User: The target is a DUF6888 domain-containing protein from Cyanobacteriota, possibly a single domain of it.

Target sequence: MEETAINPTNEQAQACLRVCQMLSNGLRDIHLFRYNPQKGYAYILAGDDLEVIVTSSGEWRFIDESEI

Starting minibinder, 79 residues: HPPPGESPPELQRREARRAAELLPLLVEWLRLKAAGSPEARRARRRIYRMANEIAREFPDSPEIPLFLILLMAFVKANR

Predicted complex (target, then binder):
């Protein structure tokens, strides 16, 4: 069942907020936010086609191509 | 988390030294792109790998994410 991943972890939620703040501080609009409950990733697409994922542990990274 | 006893200026110097390591990778990537080299994609992947390492090394830094966002926006615009 996918219900165990329906909610992000607390670490992930805090990291998503921080990432969106950092992108806005860098003057990049947030174009798309998607949470994948099956894989437990958050995906953020921002200005200049920056792509960031946030893992369930709250780690975030830039990706060179879509992994979602 | 800074090591025990590391002052804020010492942390900032350590951050700056680590971030500066991206500059040679960026220069090499741009050189390979200008030359039309098939190695340019590999060089770009090295930049992503190091940027993500740096982000993990300084999770509480306010300056590192801003630097990385600006640098990686440049990389995406010139890919």

What is the site like?

Model: The target offers a hydrophobic patch, with Met22 and Leu23 on a helix and Leu50, Trp60 and Phe62 on strands. The site's charged residues include Arg18, Arg28, Asp49, Glu51 and Asp64. The binder meets this surface with its second and third helices. Each mutant is compared with the reference, the best design so far. All structures, and all verdicts on whether binding rises, falls or holds, are computed rather than measured.

User: What happens on changing the binder's proline 59 to alanine?

Model: The change is predicted to be harmful. Pro59 sits in a loop and has no lasting contact with the target, while Ala59 only grazes the target's Arg18. Farther away, binder Ala73 loses its packing against target Asp48 and Leu50. Proline's rigidity may help position the neighbouring helices.

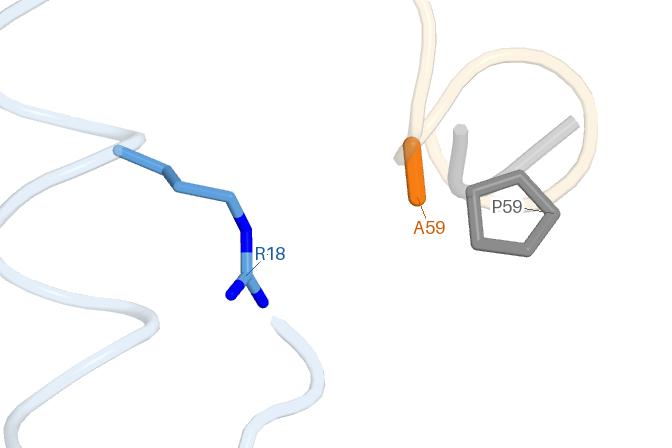
Proline 59 to alanine, with the old side chain in gray, the new one in orange and the target's Arg18 in blue. Only one of the repeated predictions is pictured each time, with dashes for its possible hydrogen bonds; the text goes by what most predictions agree on, which may be fewer bonds.

User: And alanine 55 to lysine, in the second helix?

Model: This is expected to hurt. Ala55 rests against the target's Trp60. Lysine keeps that contact, hydrogen bonds to the Trp60 backbone and reaches target Arg61, but binder Ala73 comes away from target Asp48 and Leu50. A positive charge beside an arginine may cost more than the added contacts return.

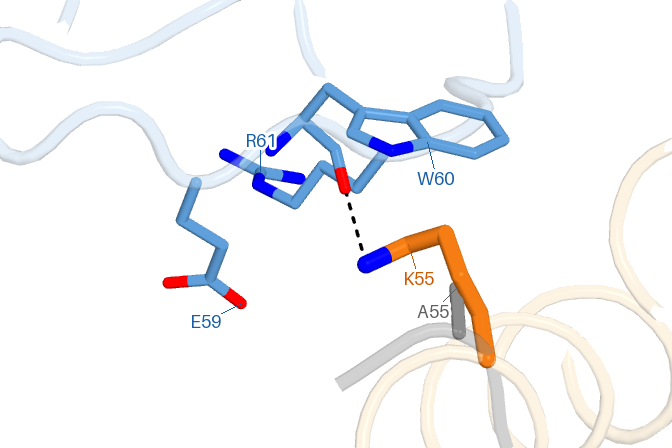
Alanine 55 to lysine, with the target's Glu59, Trp60 and Arg61.

User: What about isoleucine 69 to arginine, in the third helix?

Model: That brings a large predicted loss. Ile69 nestles against the target's Met22, Leu23 and Phe62. The mutant cannot be placed reliably on the target, so its contacts are unknown. A likely reason is that arginine's charge needs water or polar partners, which this greasy patch cannot supply.

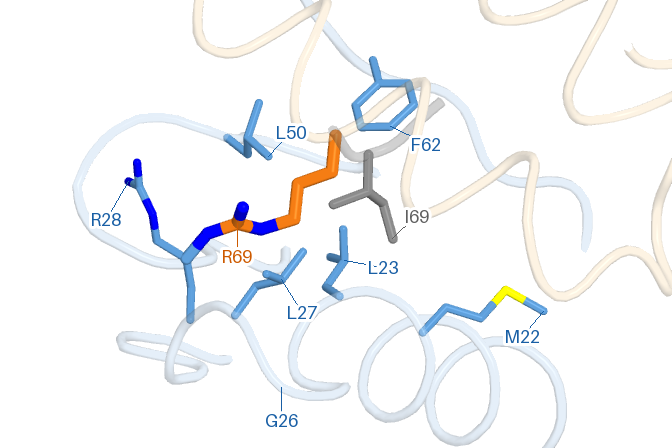
Isoleucine 69 to arginine, among target residues including Met22, Leu23 and Phe62.

User: How does alanine 73 to tyrosine fare, one turn along?

Model: The predicted effect is negative. Ala73 lies against target Asp48 and Leu50, and tyrosine keeps Leu50 while trading Asp48 for Arg28. The binder's Ala51 and Arg56 also pick up contacts with target Phe62 and Glu59, respectively. The contacts do not plainly explain the result, though the ring may be too bulky where the helix passes close to the target.

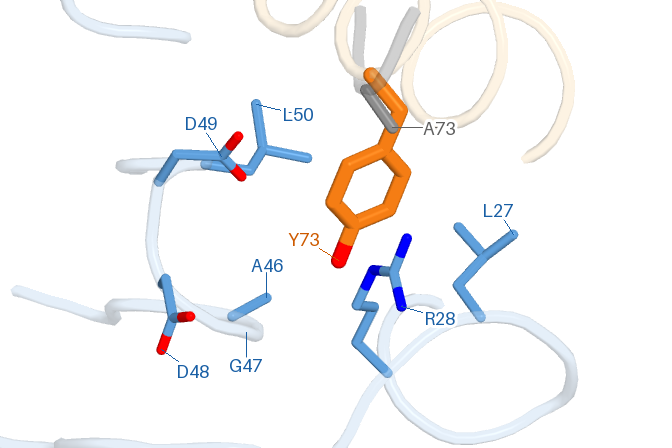
Alanine 73 to tyrosine, with target residues including Arg28, Asp48 and Leu50.

User: Suppose one mutant combines aspartate 60 to asparagine, proline 65 to threonine and leucine 70 to aspartate.

Model: Together they are predicted to be helpful, and this mutant becomes the reference. In the binder's loop, Asp60 has no stable partner, and Asn60 just brushes target Arg18. In the third helix, Thr65 covers target Met22 and Trp60 as proline does. Leu70 only skims target Gly26 and Arg28, whereas Asp70 forms a salt bridge with Arg28. Binder Pro62 and Leu66 also settle onto target Met22, with Leu66 reaching Asn25 too. Better charge pairing or a better seated helix could be responsible, but no single change can take the credit.

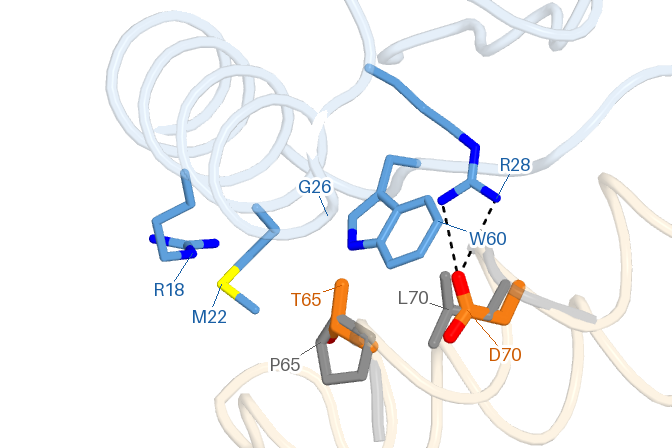
Proline 65 to threonine and leucine 70 to aspartate, with the target's Arg18, Met22, Gly26, Arg28 and Trp60.

User: From there, what about arginine 56 to tyrosine, lysine 76 to histidine and arginine 79 to tyrosine?

Model: The combination is expected to hurt badly, so the reference stays. In the second helix, Tyr56 leans on target Glu59, which Arg56 hardly reaches. In the third, His76 still touches target Asp49 but lacks lysine's hydrogen bond to that backbone and its salt bridge with Glu51. At the binder's tail, Tyr79 gives up arginine's salt bridge with target Asp64 and finds no regular partner. Removing three positive side chains from beside an acidic surface plausibly matters, although their shares cannot be separated here.

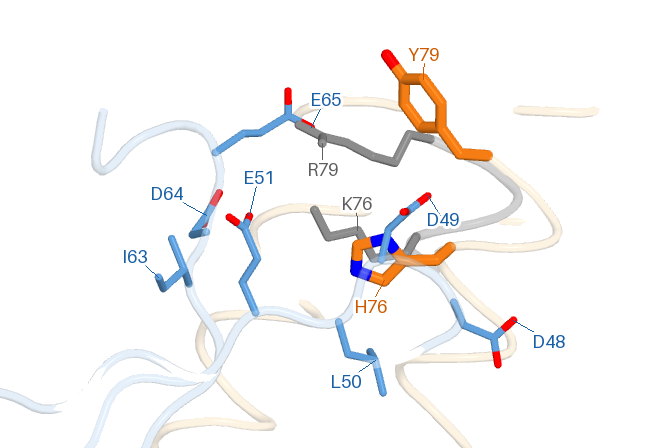
Lysine 76 to histidine and arginine 79 to tyrosine, with target residues including Asp49, Glu51 and Asp64.

User: What does arginine 79 to serine do by itself?

Model: It is predicted to be harmless, and the reference keeps Arg79. Serine drops the salt bridge to target Asp64 without replacing it, and binder Leu66 leaves target Asn25. That bridge therefore looks dispensable, perhaps because an ion pair at a mobile chain end is worth little.

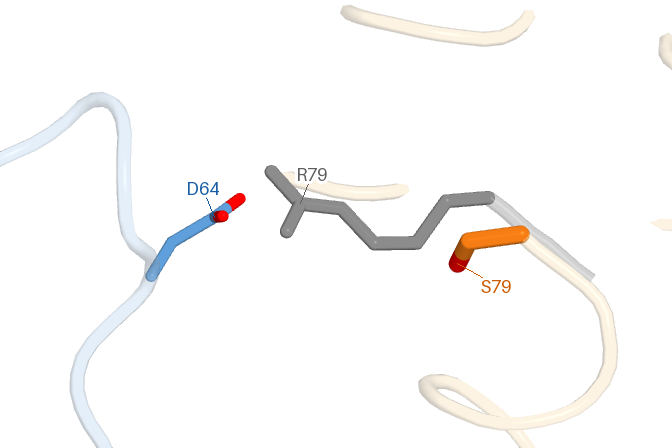
Arginine 79 to serine, with the target's Asp64.

User: And aspartate 70 to tyrosine?

Model: The predicted effect is neutral, so Asp70 stays. The salt bridge with target Arg28 gives way to a ring lying against Gly26. Binder Ile69 loses touch with target Arg28 and Phe62, as does binder Leu66 with target Asn25. The position does not seem to require a negative charge, and the new packing may compensate.

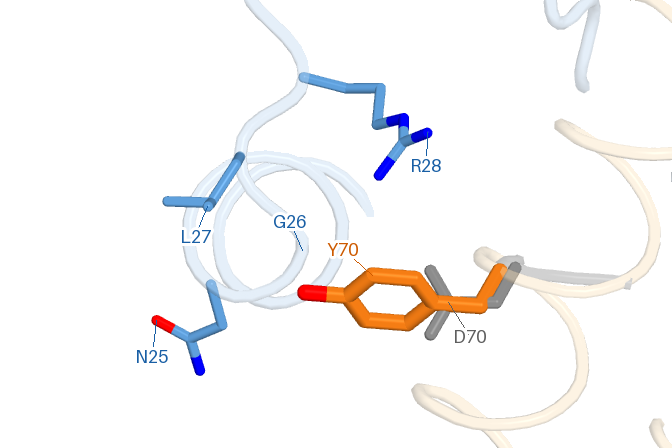
Aspartate 70 to tyrosine, with the target's Asn25, Gly26, Leu27 and Arg28.

User: In the second helix, how about arginine 44 to lysine?

Model: This is expected neither to help nor to hurt, and is not carried forward. Arg44 forms a salt bridge with target Asp64, while lysine makes only glancing contact with it. This bridge to Asp64 also appears to contribute little individually.

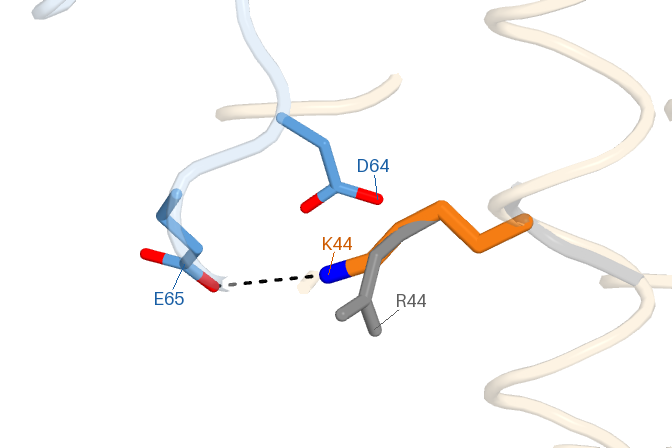
Arginine 44 to lysine, with the target's Asp64 and Glu65.

User: What comes of lysine 76 to tyrosine?

Model: A predicted loss. Tyrosine lies against target Asp49 and Leu50 and hydrogen bonds to the Ile63 backbone, but forfeits lysine's salt bridge with Glu51 and its bond to the Asp49 backbone. Binder Leu66 and Ala73 also part from target Met22 and Leu50, respectively. This acidic strand seems to suit a flexible, positive side chain better than a ring, which also fits the earlier mutant containing His76.

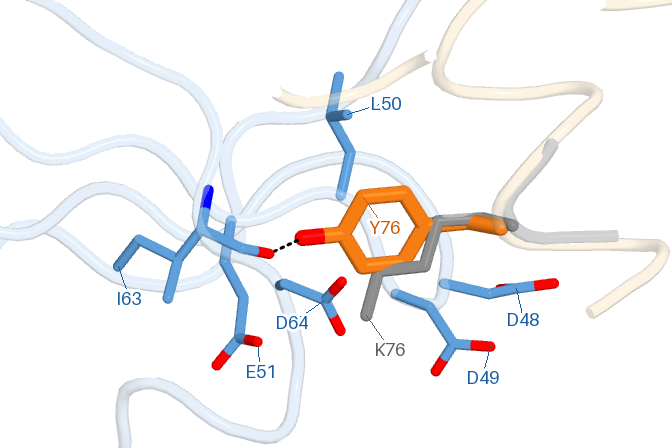
Lysine 76 to tyrosine, with target residues including Asp49, Leu50, Glu51 and Ile63.

User: What about arginine 44 to histidine?

Model: The change is predicted to be harmless, leaving the reference as it is. A hydrogen bond to target Asp64 replaces the salt bridge. Other contacts shuffle: binder Pro59 gains a backbone hydrogen bond with target Trp60, for example, while binder Leu66 leaves target Met22 and Asn25. Taken with the lysine mutant, this suggests a tolerant position.

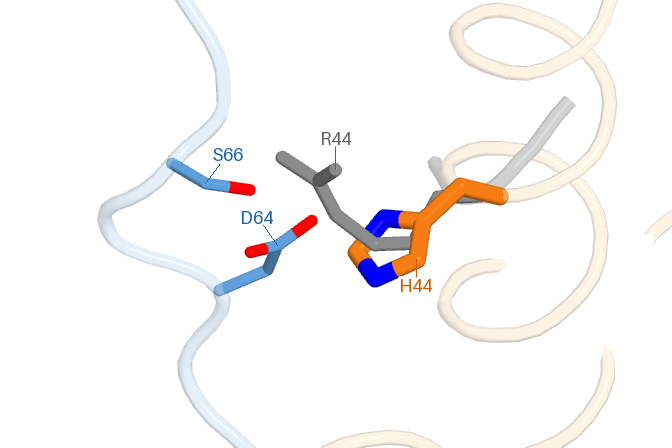
Arginine 44 to histidine, with the target's Asp64 and Ser66.

User: And proline 62 to aspartate, early in the third helix?

Model: That gives a large predicted gain, and the mutant becomes the reference. Pro62 simply rests on target Met22. Aspartate preserves that contact and adds a salt bridge with target Arg18, which now also hydrogen bonds to binder Thr65. Another salt bridge appears between binder Arg41 and target Glu65. The carboxylate probably holds Arg18 in a small polar network beside the hydrophobic patch. Aspartate is also generally comfortable near the start of a helix, where it complements the helix dipole.

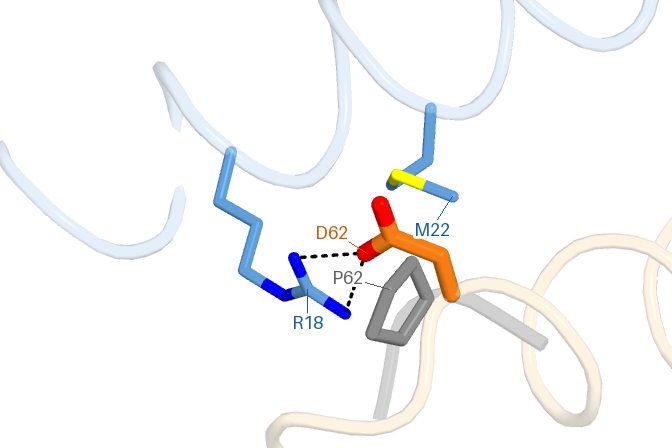
Proline 62 to aspartate, with the target's Arg18 and Met22.

User: On that background, what does alanine 55 to glutamine do?

Model: Its predicted effect is neutral, and Ala55 remains. Glutamine retains the packing against target Trp60 and hydrogen bonds to both its backbone and its side chain. Target Glu65 switches its salt bridge from binder Arg41 to Arg79. The new hydrogen bonds may merely repay the cost of taking those groups out of water.

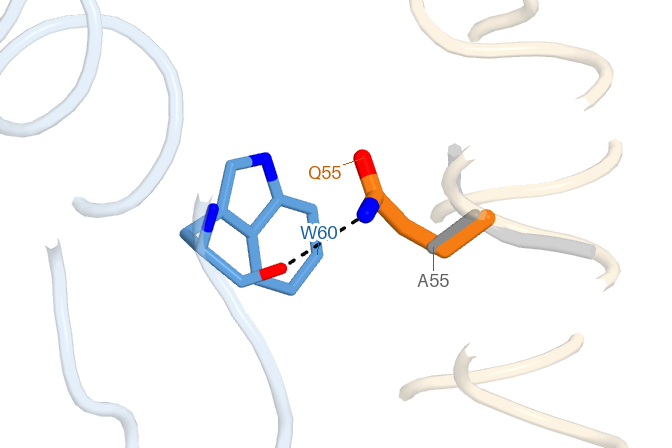
Alanine 55 to glutamine, with the target's Trp60.

User: How about isoleucine 69 to phenylalanine?

Model: There is no clear predicted gain or loss, so Ile69 stays. Like isoleucine, the ring contacts target Met22, Leu23 and Phe62, and it exchanges Arg28 for Leu50 and Trp60. Binder Arg41 and Leu66 lose their links to target Glu65 and Asn25, respectively. Set beside the arginine mutant, this suggests that hydrophobic character matters more here than exact shape.

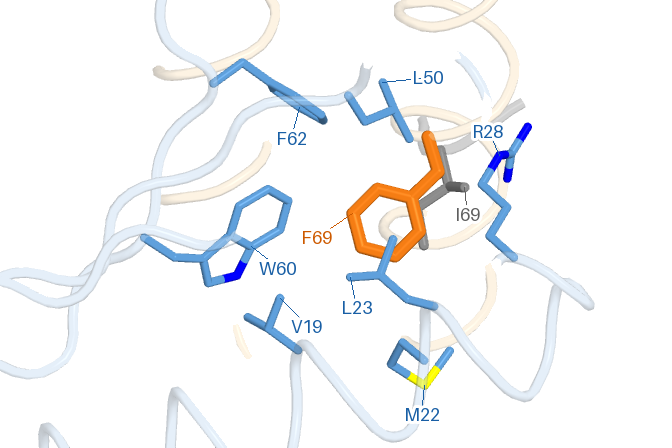
Isoleucine 69 to phenylalanine, among target residues including Met22, Leu23, Leu50, Trp60 and Phe62.

User: And alanine 55 to aspartate?

Model: This is predicted to be harmful. Aspartate sits against target Trp60 just as alanine does, so the contacts offer no explanation. Since lysine is also unfavorable and glutamine is tolerated, a reasonable inference is that this spot disfavors charge of either sign.

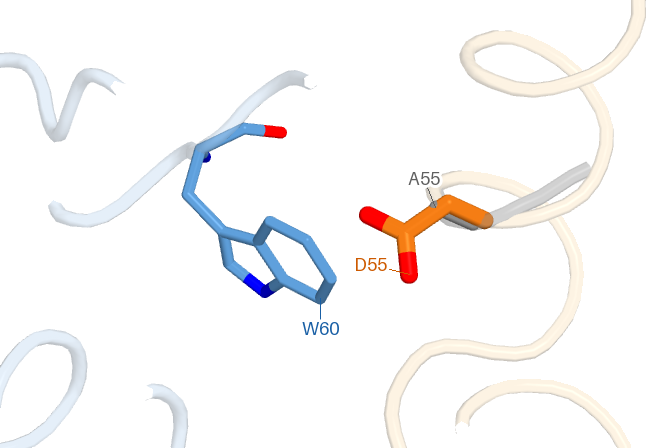
Alanine 55 to aspartate, with the target's Trp60.

User: What about asparagine 52 to phenylalanine, in the second helix?

Model: It is predicted to be harmless, and the reference is unchanged. Asn52 touches target Arg61 and hydrogen bonds to the Phe62 backbone. Phenylalanine cannot make that bond, but spreads across target Glu59, Trp60 and Arg61. Binder Ser61 gains a backbone hydrogen bond with target Arg18, while binder Leu68 and Ile69 lift off target Phe62. These exchanges may roughly cancel.

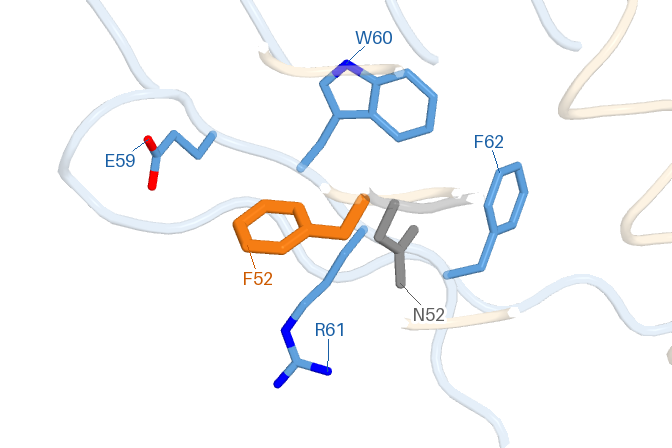
Asparagine 52 to phenylalanine, with the target's Glu59, Trp60, Arg61 and Phe62.

User: Which design comes out best overall?

Model: The one carrying aspartate 60 to asparagine, proline 62 to aspartate, proline 65 to threonine and leucine 70 to aspartate. It shows a large predicted gain over the start, and its interface is modelled with confidence.

Its sequence: HPPPGESPPELQRREARRAAELLPLLVEWLRLKAAGSPEARRARRRIYRMANEIAREFPNSDEITLFLIDLMAFVKANR

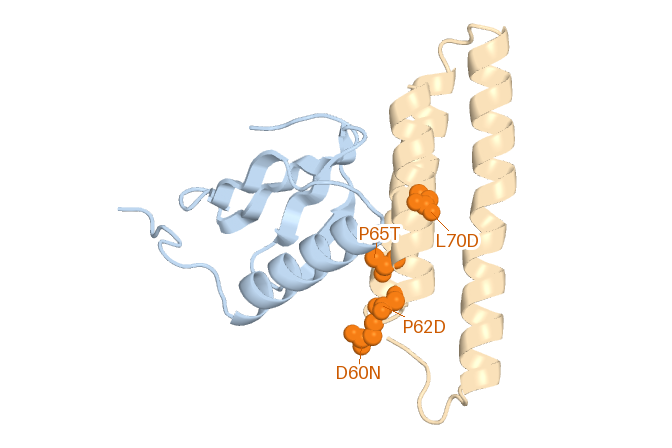
The whole final complex, with the target in pale blue, the binder in pale orange and the side chains that differ from the start as orange spheres.

User: So what does this target want from a binder?

Model: The predictions favor a hydrophobic centre flanked by well placed charges. Binder Tyr48, Leu68, Ile69 and Met72 cover the target's Phe62, while binder Thr65, Leu66 and Ile69 cover its Met22. Of these, only position 69 is varied alone, and it accepts isoleucine or phenylalanine. On the flanks, the predictions favor aspartate at 62, facing target Arg18, and lysine at 76, facing target Asp49 and Glu51. Binder Asn60, Thr65 and Asp70 are supported only as a group, and positions 44, 52, 70 and 79 tolerate the single changes made from the reference.

The predictions also favor keeping proline at binder position 59, a small side chain at 73 and an uncharged one at 55. They argue against putting a charge in the hydrophobic centre or replacing Lys76 with a ring, even one that makes new contacts.